# Side-chain replacements in a minibinder against a DUF1540 protein

The target is a bacterial DUF1540 domain-containing protein.

Target sequence: MIIATDMPEVSSCAATECAYNTDSSCHARAITVGDGEHPDCDTFFSNSHHTSRQRNAGVGACKVTGCSHNIDFECSADKIELGYSGDTVNCLTYAH

Starting binder sequence: LKFSEKEGKRIVKAIITKYLPKDEAVEVTTVFYHGDNVLVEGNIYKKSDPLGGYENPHYIKGKINLKKKKIIKKSYLSDKKLIKDIIKALNQ

Predicted starting complex, target first:
Amino acid sequence: MIIATDMPEVSSCAATECAYNTDSSCHARAITVGDGEHPDCDTFFSNSHHTSRQRNAGVGACKVTGCSHNIDFECSADKIELGYSGDTVNCLTYAH
Amino acid sequence: LKFSEKEGKRIVKAIITKYLPKDEAVEVTTVFYHGDNVLVEGNIYKKSDPLGGYENPHYIKGKINLKKKKIIKKSYLSDKKLIKDIIKALNQ
Repeated sequence: MIIATDMPEVSSCAATECAYNTDSSCHARAITVGDGEHPDCDTFFSNSHHTSRQRNAGVGACKVTGCSHNIDFECSADKIELGYSGDTVNCLTYAH
Repeated sequence: LKFSEKEGKRIVKAIITKYLPKDEAVEVTTVFYHGDNVLVEGNIYKKSDPLGGYENPHYIKGKINLKKKKIIKKSYLSDKKLIKDIIKALNQ
């Protein structure tokens, strides 16, 4: 079964307080990366209620044009990891 | 005229909402101007499950050239009237 073949997978996320996180996995349909050139997860939403969605999220738009994986606002990596960098949930796969 | 991403999201949400069944809503995640293009992305979900717990939420993606008034790349953004409404609104 091919799932979200047009988007890279979010393989893990350390932000367990996110409504889309279950067991350190992101279950949004797709995430958006970037607040300007900063590689944060723009989809993060803290909530005590969490999604029951089972499929892993894809990476939608990436606004971080300085990332070497960014091709025309899409991520060329096979998968990404999310986690904290300071106070924000970031793409830890970011490379420059 | 270029809109801020916040204003662009609000505008596109209002337009897409007109084309949705009453039990669906859209969260527009991207309206981003780059050169002559604008990238539009969003998630469509059932109002009864706003966190998208069912297995088939739709993802919309469109890259629109504002000078040519054409969509260049799309996924699930196929309604021609919807596309024209978005182009008109974002190219004001």

All structures and binding outcomes here are computed predictions, not measurements.

## 1. E41D

Here E41D raises predicted binding over the starting design. On the binder's second strand, Glu41 lies against target Gly60 and Ala61, hydrogen-bonding to the Ala61 backbone. The shorter Asp bonds to target Thr32 instead, and the binder resettles, bringing its Thr29 against target Thr32 and Asp42. The shorter reach seems to suit this spot, and the variant becomes the current lead.

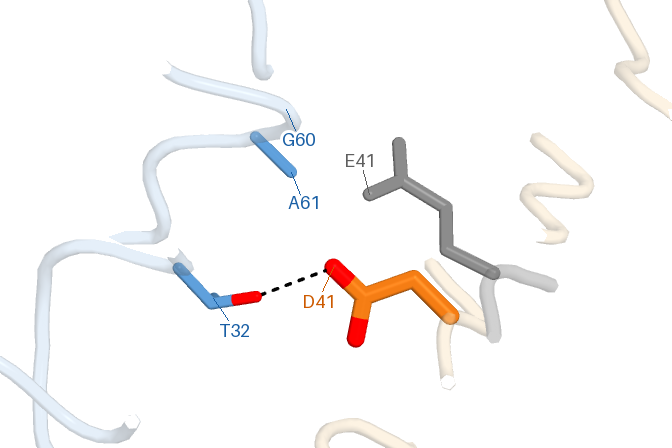
E41D near target Thr32, Gly60 and Ala61, with the old side chain gray, the new one orange and target residues blue. Dashes in these pictures mark polar contacts in a single prediction; the text follows the consensus of the predictions, so the two can differ.

## 2. T30S

Introduced into the current lead, T30S produces a predicted gain in binding. On the first strand, Thr30 only rests against target Lys63, while Ser keeps that contact and adds a hydrogen bond. Removing the methyl probably frees the hydroxyl to orient toward the lysine. The replacement is carried forward.

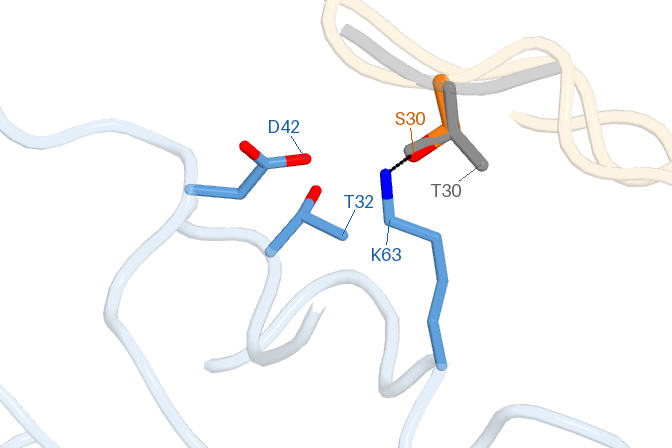
T30S with target Thr32, Asp42 and Lys63.

## 3. L39V + L51Y + P57T

It seems that L39V + L51Y + P57T is strongly unfavorable to predicted binding. The binder moves, and Val39 loses the leucine's hold on target Ala61, Lys63 and Phe73. In the binder's loop, Tyr51 gives up target Ala19, Tyr20 and His49 through Thr51, while Thr57 only grazes target Arg29, which proline engaged. With all these sites weakened, I cannot apportion the loss.

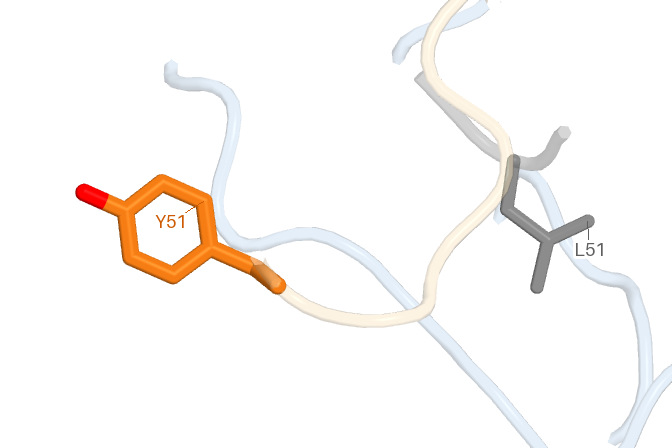
L51Y, with the old binder laid onto the new pose and no target residue near enough to draw.

## 4. E5S + T29I + K61L

Where E5S + T29I + K61L is made, predicted affinity falls sharply. Binder Glu5, on the first helix, loses its salt bridge to target Lys63, and binder Lys61, on the third strand, loses its bridge to target Glu74. In the altered pose, Ile29 only brushes target Asp42. Removing charges that complement the target is a plausible cause, though no replacement is isolated.

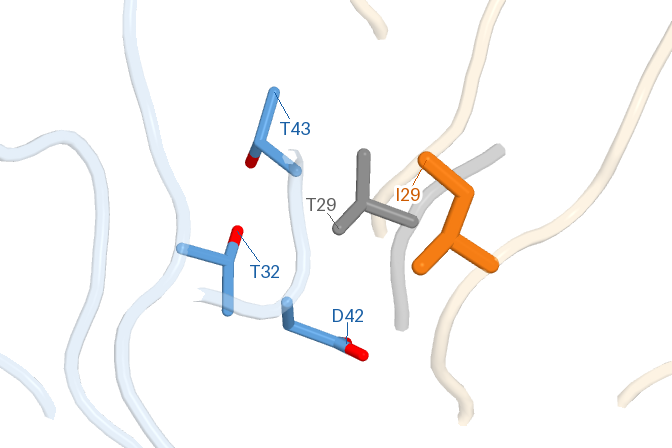
T29I with target Thr32, Asp42 and Thr43.

## 5. L39A

Predicted binding deteriorates severely after L39A, and the complex can no longer be modeled reliably. Leu39 extends from the second strand to target Ala61, Lys63 and Phe73. A methyl group presumably cannot fill that space, which fits the contacts lost with valine in variant 3.

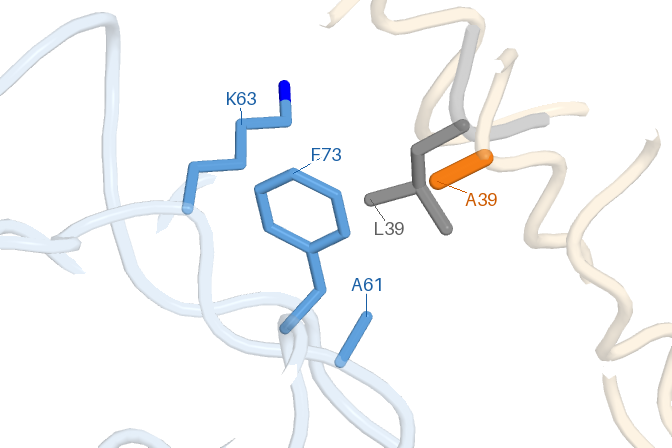
L39A with target Ala61, Lys63 and Phe73.

## 6. H34K + Y54L + Y76Q

In this model, H34K + Y54L + Y76Q appears to leave the binder better at binding the target. Lys34, on the first strand, keeps the histidine's contacts with target Thr65 and Phe73, and position 76 makes no lasting contact either way.

The conspicuous change is in the loop. Tyr54 hardly reached target Ser52, but Leu54 nestles against target Ala19, Tyr20, His49 and Thr51, with a backbone hydrogen bond to Thr51. As the binder readjusts, its Leu51 moves from target Ala19 and Tyr20 to Phe45 and Asn47. I suspect Leu54 matters most, but this comparison cannot establish that. All three replacements enter the current lead.

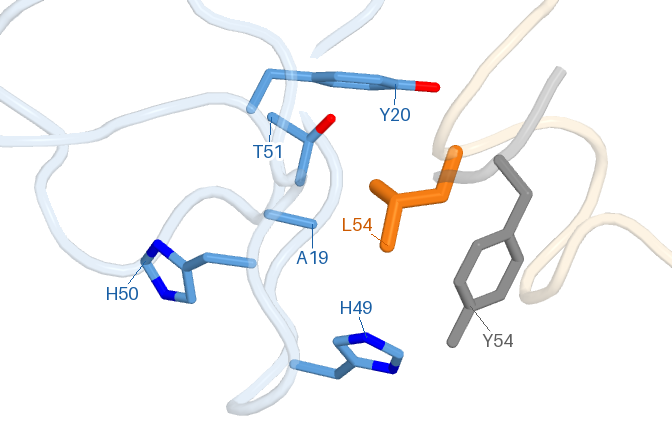
Y54L with target Ala19, Tyr20, His49, His50 and Thr51, the old binder laid onto the new pose.

## 7. E5R + T29A + K34A

Here E5R + T29A + K34A lowers predicted binding. Arg5 trades the bridge to target Lys63 for a hydrogen bond to the backbone of target Asp35. Ala29 only skims target Thr32 and Asp42, and Ala34 keeps target Phe73 but loses Thr65. Thinner packing along the first strand may account for the drop.

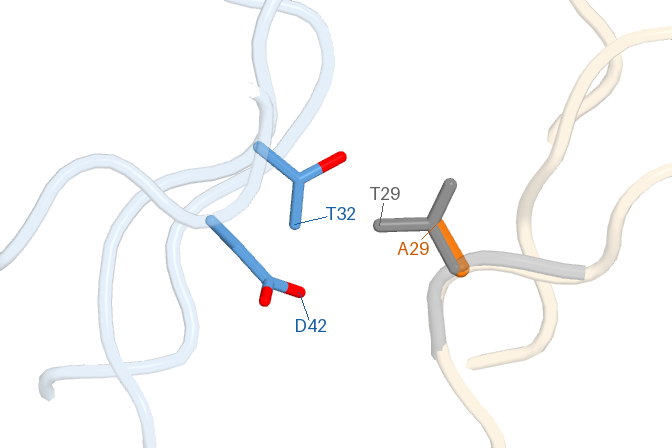
T29A with target Thr32 and Asp42.

## 8. E5S + L54Y + K74F

Introduced into the current lead, E5S + L54Y + K74F produces a large predicted loss, with no dependable binding mode. Ser5 removes the charge that paired with target Lys63, and position 54 reverts to the tyrosine that earlier made little contact. Binder Lys74 had no steady partner. The first two replacements are the likelier causes, though neither is tested alone.

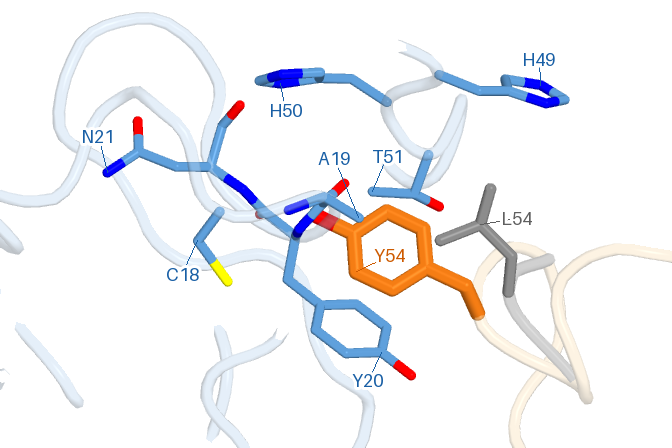
L54Y laid onto the earlier pose, near target Ala19, Tyr20, His49 and Thr51.

## 9. L51F

L51F seems unfavorable to predicted binding. Leu51 touches target Phe45, Asn47 and His49, whereas Phe keeps only His49, and binder Leu54 loses its backbone bond to target Thr51. As tyrosine here also lost contacts, a rigid ring probably fits less well than a branched aliphatic chain.

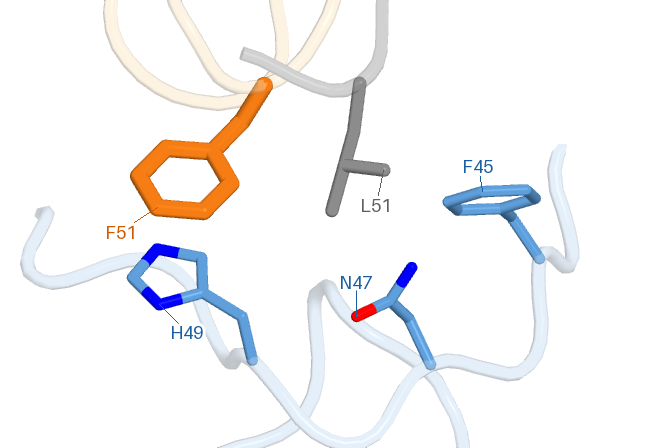
L51F with target Phe45, Asn47 and His49.

## 10. D41N

Where D41N is made, predicted affinity drops steeply. Asn is nearly the same size as Asp, yet the hydrogen bond to target Thr32 disappears, and binder Ser30 and Leu39 no longer pack against target Lys63. The charged carboxylate may be the better acceptor for the threonine. Taken with variant 1, this suggests that both length and charge matter.

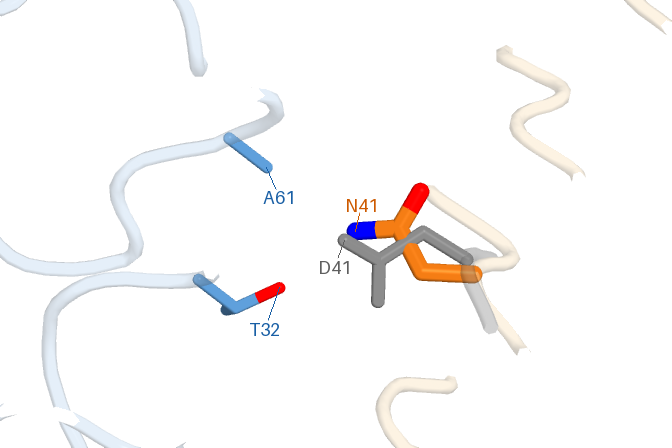
D41N with target Thr32 and Ala61.

## 11. E5K

Predicted binding remains comparable after E5K. The salt bridge to target Lys63 gives way to one with target Asp35. With partners of both signs within reach, the charge reversal apparently just exchanges one ion pair for another. The current lead keeps Glu5.

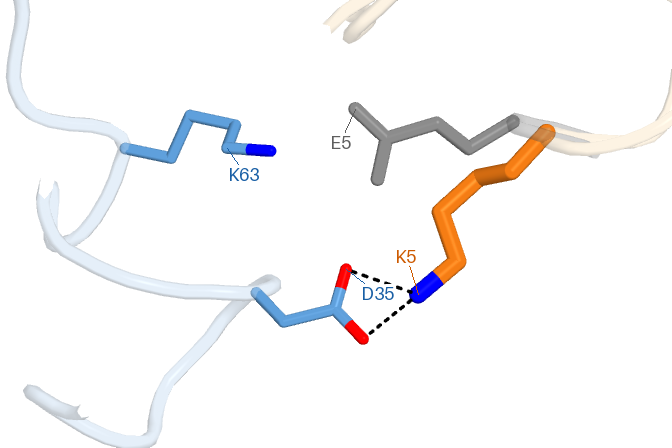
E5K with target Asp35 and Lys63.

## 12. E55L

In this model, E55L appears to leave the binder worse at binding. Glu55, in the loop, hydrogen-bonds to target Thr51 and the backbone of Ser52. Leu55 bonds to Thr51 through its own backbone and takes over target Ala19 and Tyr20, displacing the side chain of binder Leu54. It seems to give up polar contacts for a patch that was already covered.

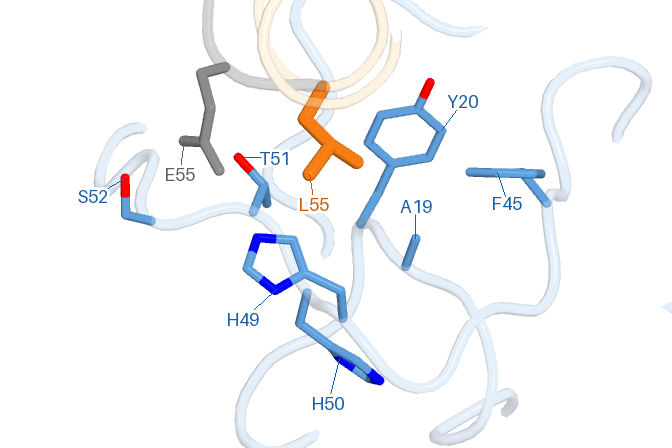
E55L with target Ala19, Tyr20, Thr51 and Ser52.

## 13. E5V

Here E5V greatly lowers predicted binding, leaving the binder's placement uncertain. Unlike Glu or Lys, valine can bridge to neither target Lys63 nor Asp35, and its β-branching is a poor match for a helix. Either could contribute, but the known contacts hardly explain so large an effect.

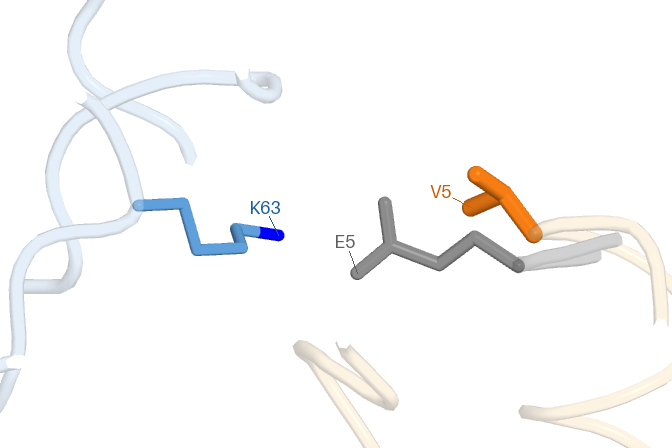
E5V laid onto the earlier pose, beside target Lys63.

## 14. F32V + L54W + K63E

Introduced into the current lead, F32V + L54W + K63E produces a heavy predicted loss, and no trustworthy complex emerges. Binder Phe32, on the first strand, had covered target Gly36, Lys63, Thr65 and Phe73. The binder's own Lys63, on the third strand, had engaged target Asp72, Phe73 and Glu74. Valine is probably too small, Glu would face acidic neighbors, and Trp may crowd the Leu54 site, but these effects cannot be separated.

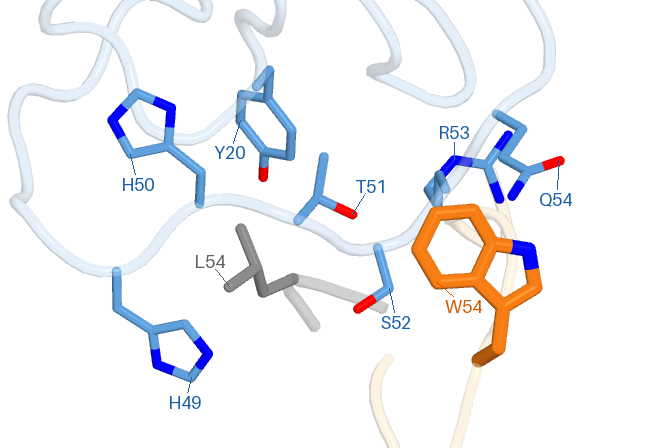
L54W laid onto the earlier pose, near target Tyr20, His49, Thr51 and Ser52.

## 15. L54K

L54K seems unfavorable to predicted binding. Lysine leaves the patch around target Ala19 and Tyr20 and only skirts Ser52, much as tyrosine did. Binder Glu55 also loses target Thr51. This single replacement supports the idea that the site prefers a compact, nonpolar side chain.

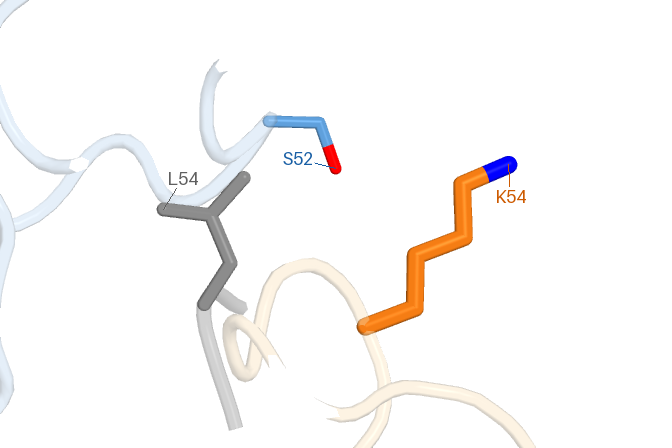
L54K near target Ser52, the old binder laid onto the new pose.

## 16. E5W + F32G + K63L

Where E5W + F32G + K63L is made, predicted affinity plunges. Trp5 lies against target Gly36 and Lys63 but forms no salt bridge, and Gly32 retains only a trace of contact with target Phe73. Leu63 keeps Phe73 while losing the bond to the target's Asp72 backbone and the bridge to Glu74. The added ring apparently cannot offset these combined losses.

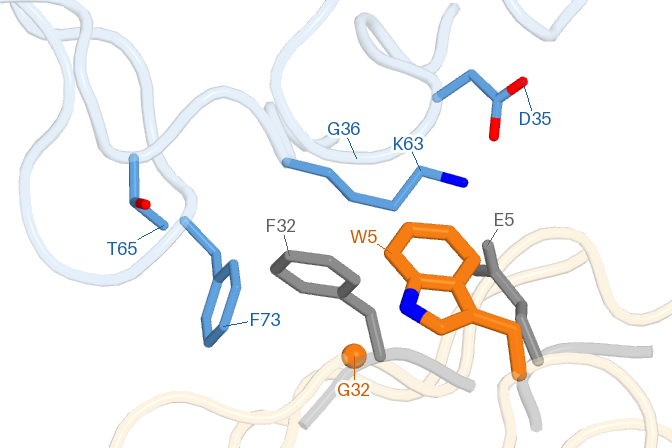
F32G and E5W with target Asp35, Gly36, Lys63, Thr65 and Phe73.

## 17. E5Y + F32Y + Y59W

Predicted binding deteriorates markedly after E5Y + F32Y + Y59W, with no credible docked arrangement. Tyr5 removes a charge, and Tyr32 adds a hydroxyl to a well-packed ring. On the third strand, Trp replaces Tyr59, which touched target Met7, Ala30 and Gly60 and bonded to the Gly60 backbone. Crowding is possible, but I cannot single out a cause.

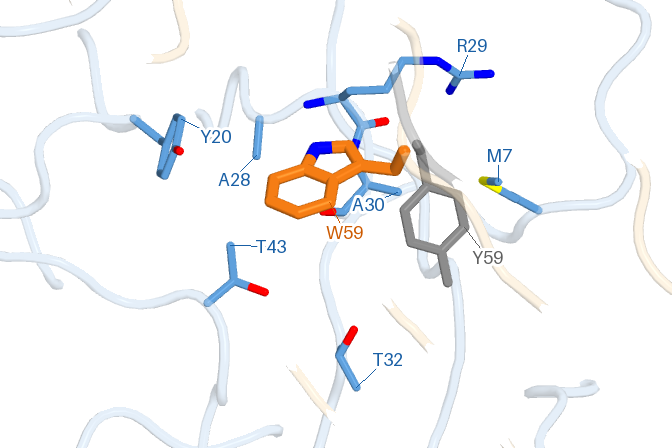
Y59W laid onto the earlier pose, near target Met7, Arg29 and Ala30.

## What this target wants from a binder

The best design is variant 6, carrying T30S + H34K + E41D + Y54L + Y76Q. It is predicted to bind far better than the start, with a confidently modeled interface.

Final binder sequence: LKFSEKEGKRIVKAIITKYLPKDEAVEVTSVFYKGDNVLVDGNIYKKSDPLGGLENPHYIKGKINLKKKKIIKKSQLSDKKLIKDIIKALNQ

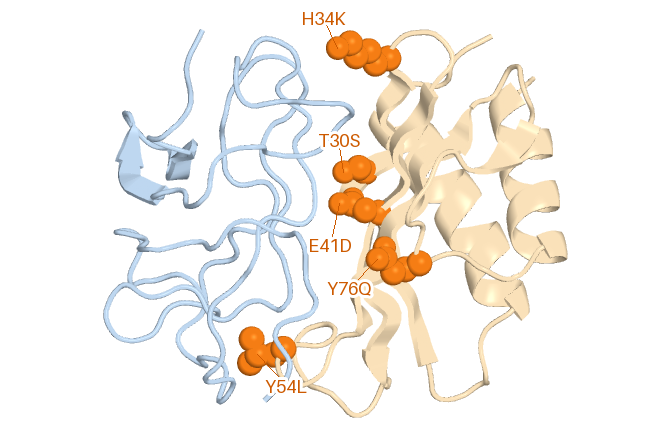
The final complex, with the target pale blue, the binder pale orange and side chains that differ from the start as orange spheres.

The predictions favor substantial hydrophobic side chains around target Lys63 and Phe73, supplied by binder Leu39 and probably Phe32. In the loop they favor leucines at 51 and 54, covering target Phe45, His49, Ala19 and Tyr20.

Among polar positions, they favor binder Asp41 for target Thr32, Ser30 for target Lys63, and Glu55 for target Thr51 and Ser52. Position 5 appears to need a long charged side chain, with Glu and Lys serving about equally. Binder Lys61 and Lys63, facing target Glu74, look worth keeping, as do Thr29, Lys34 and Tyr59, though these were changed only in combinations.

The predictions argue against shrinking Leu39, neutralizing Asp41, or placing valine at 5, an aromatic ring at 51, lysine at 54 or leucine at 55.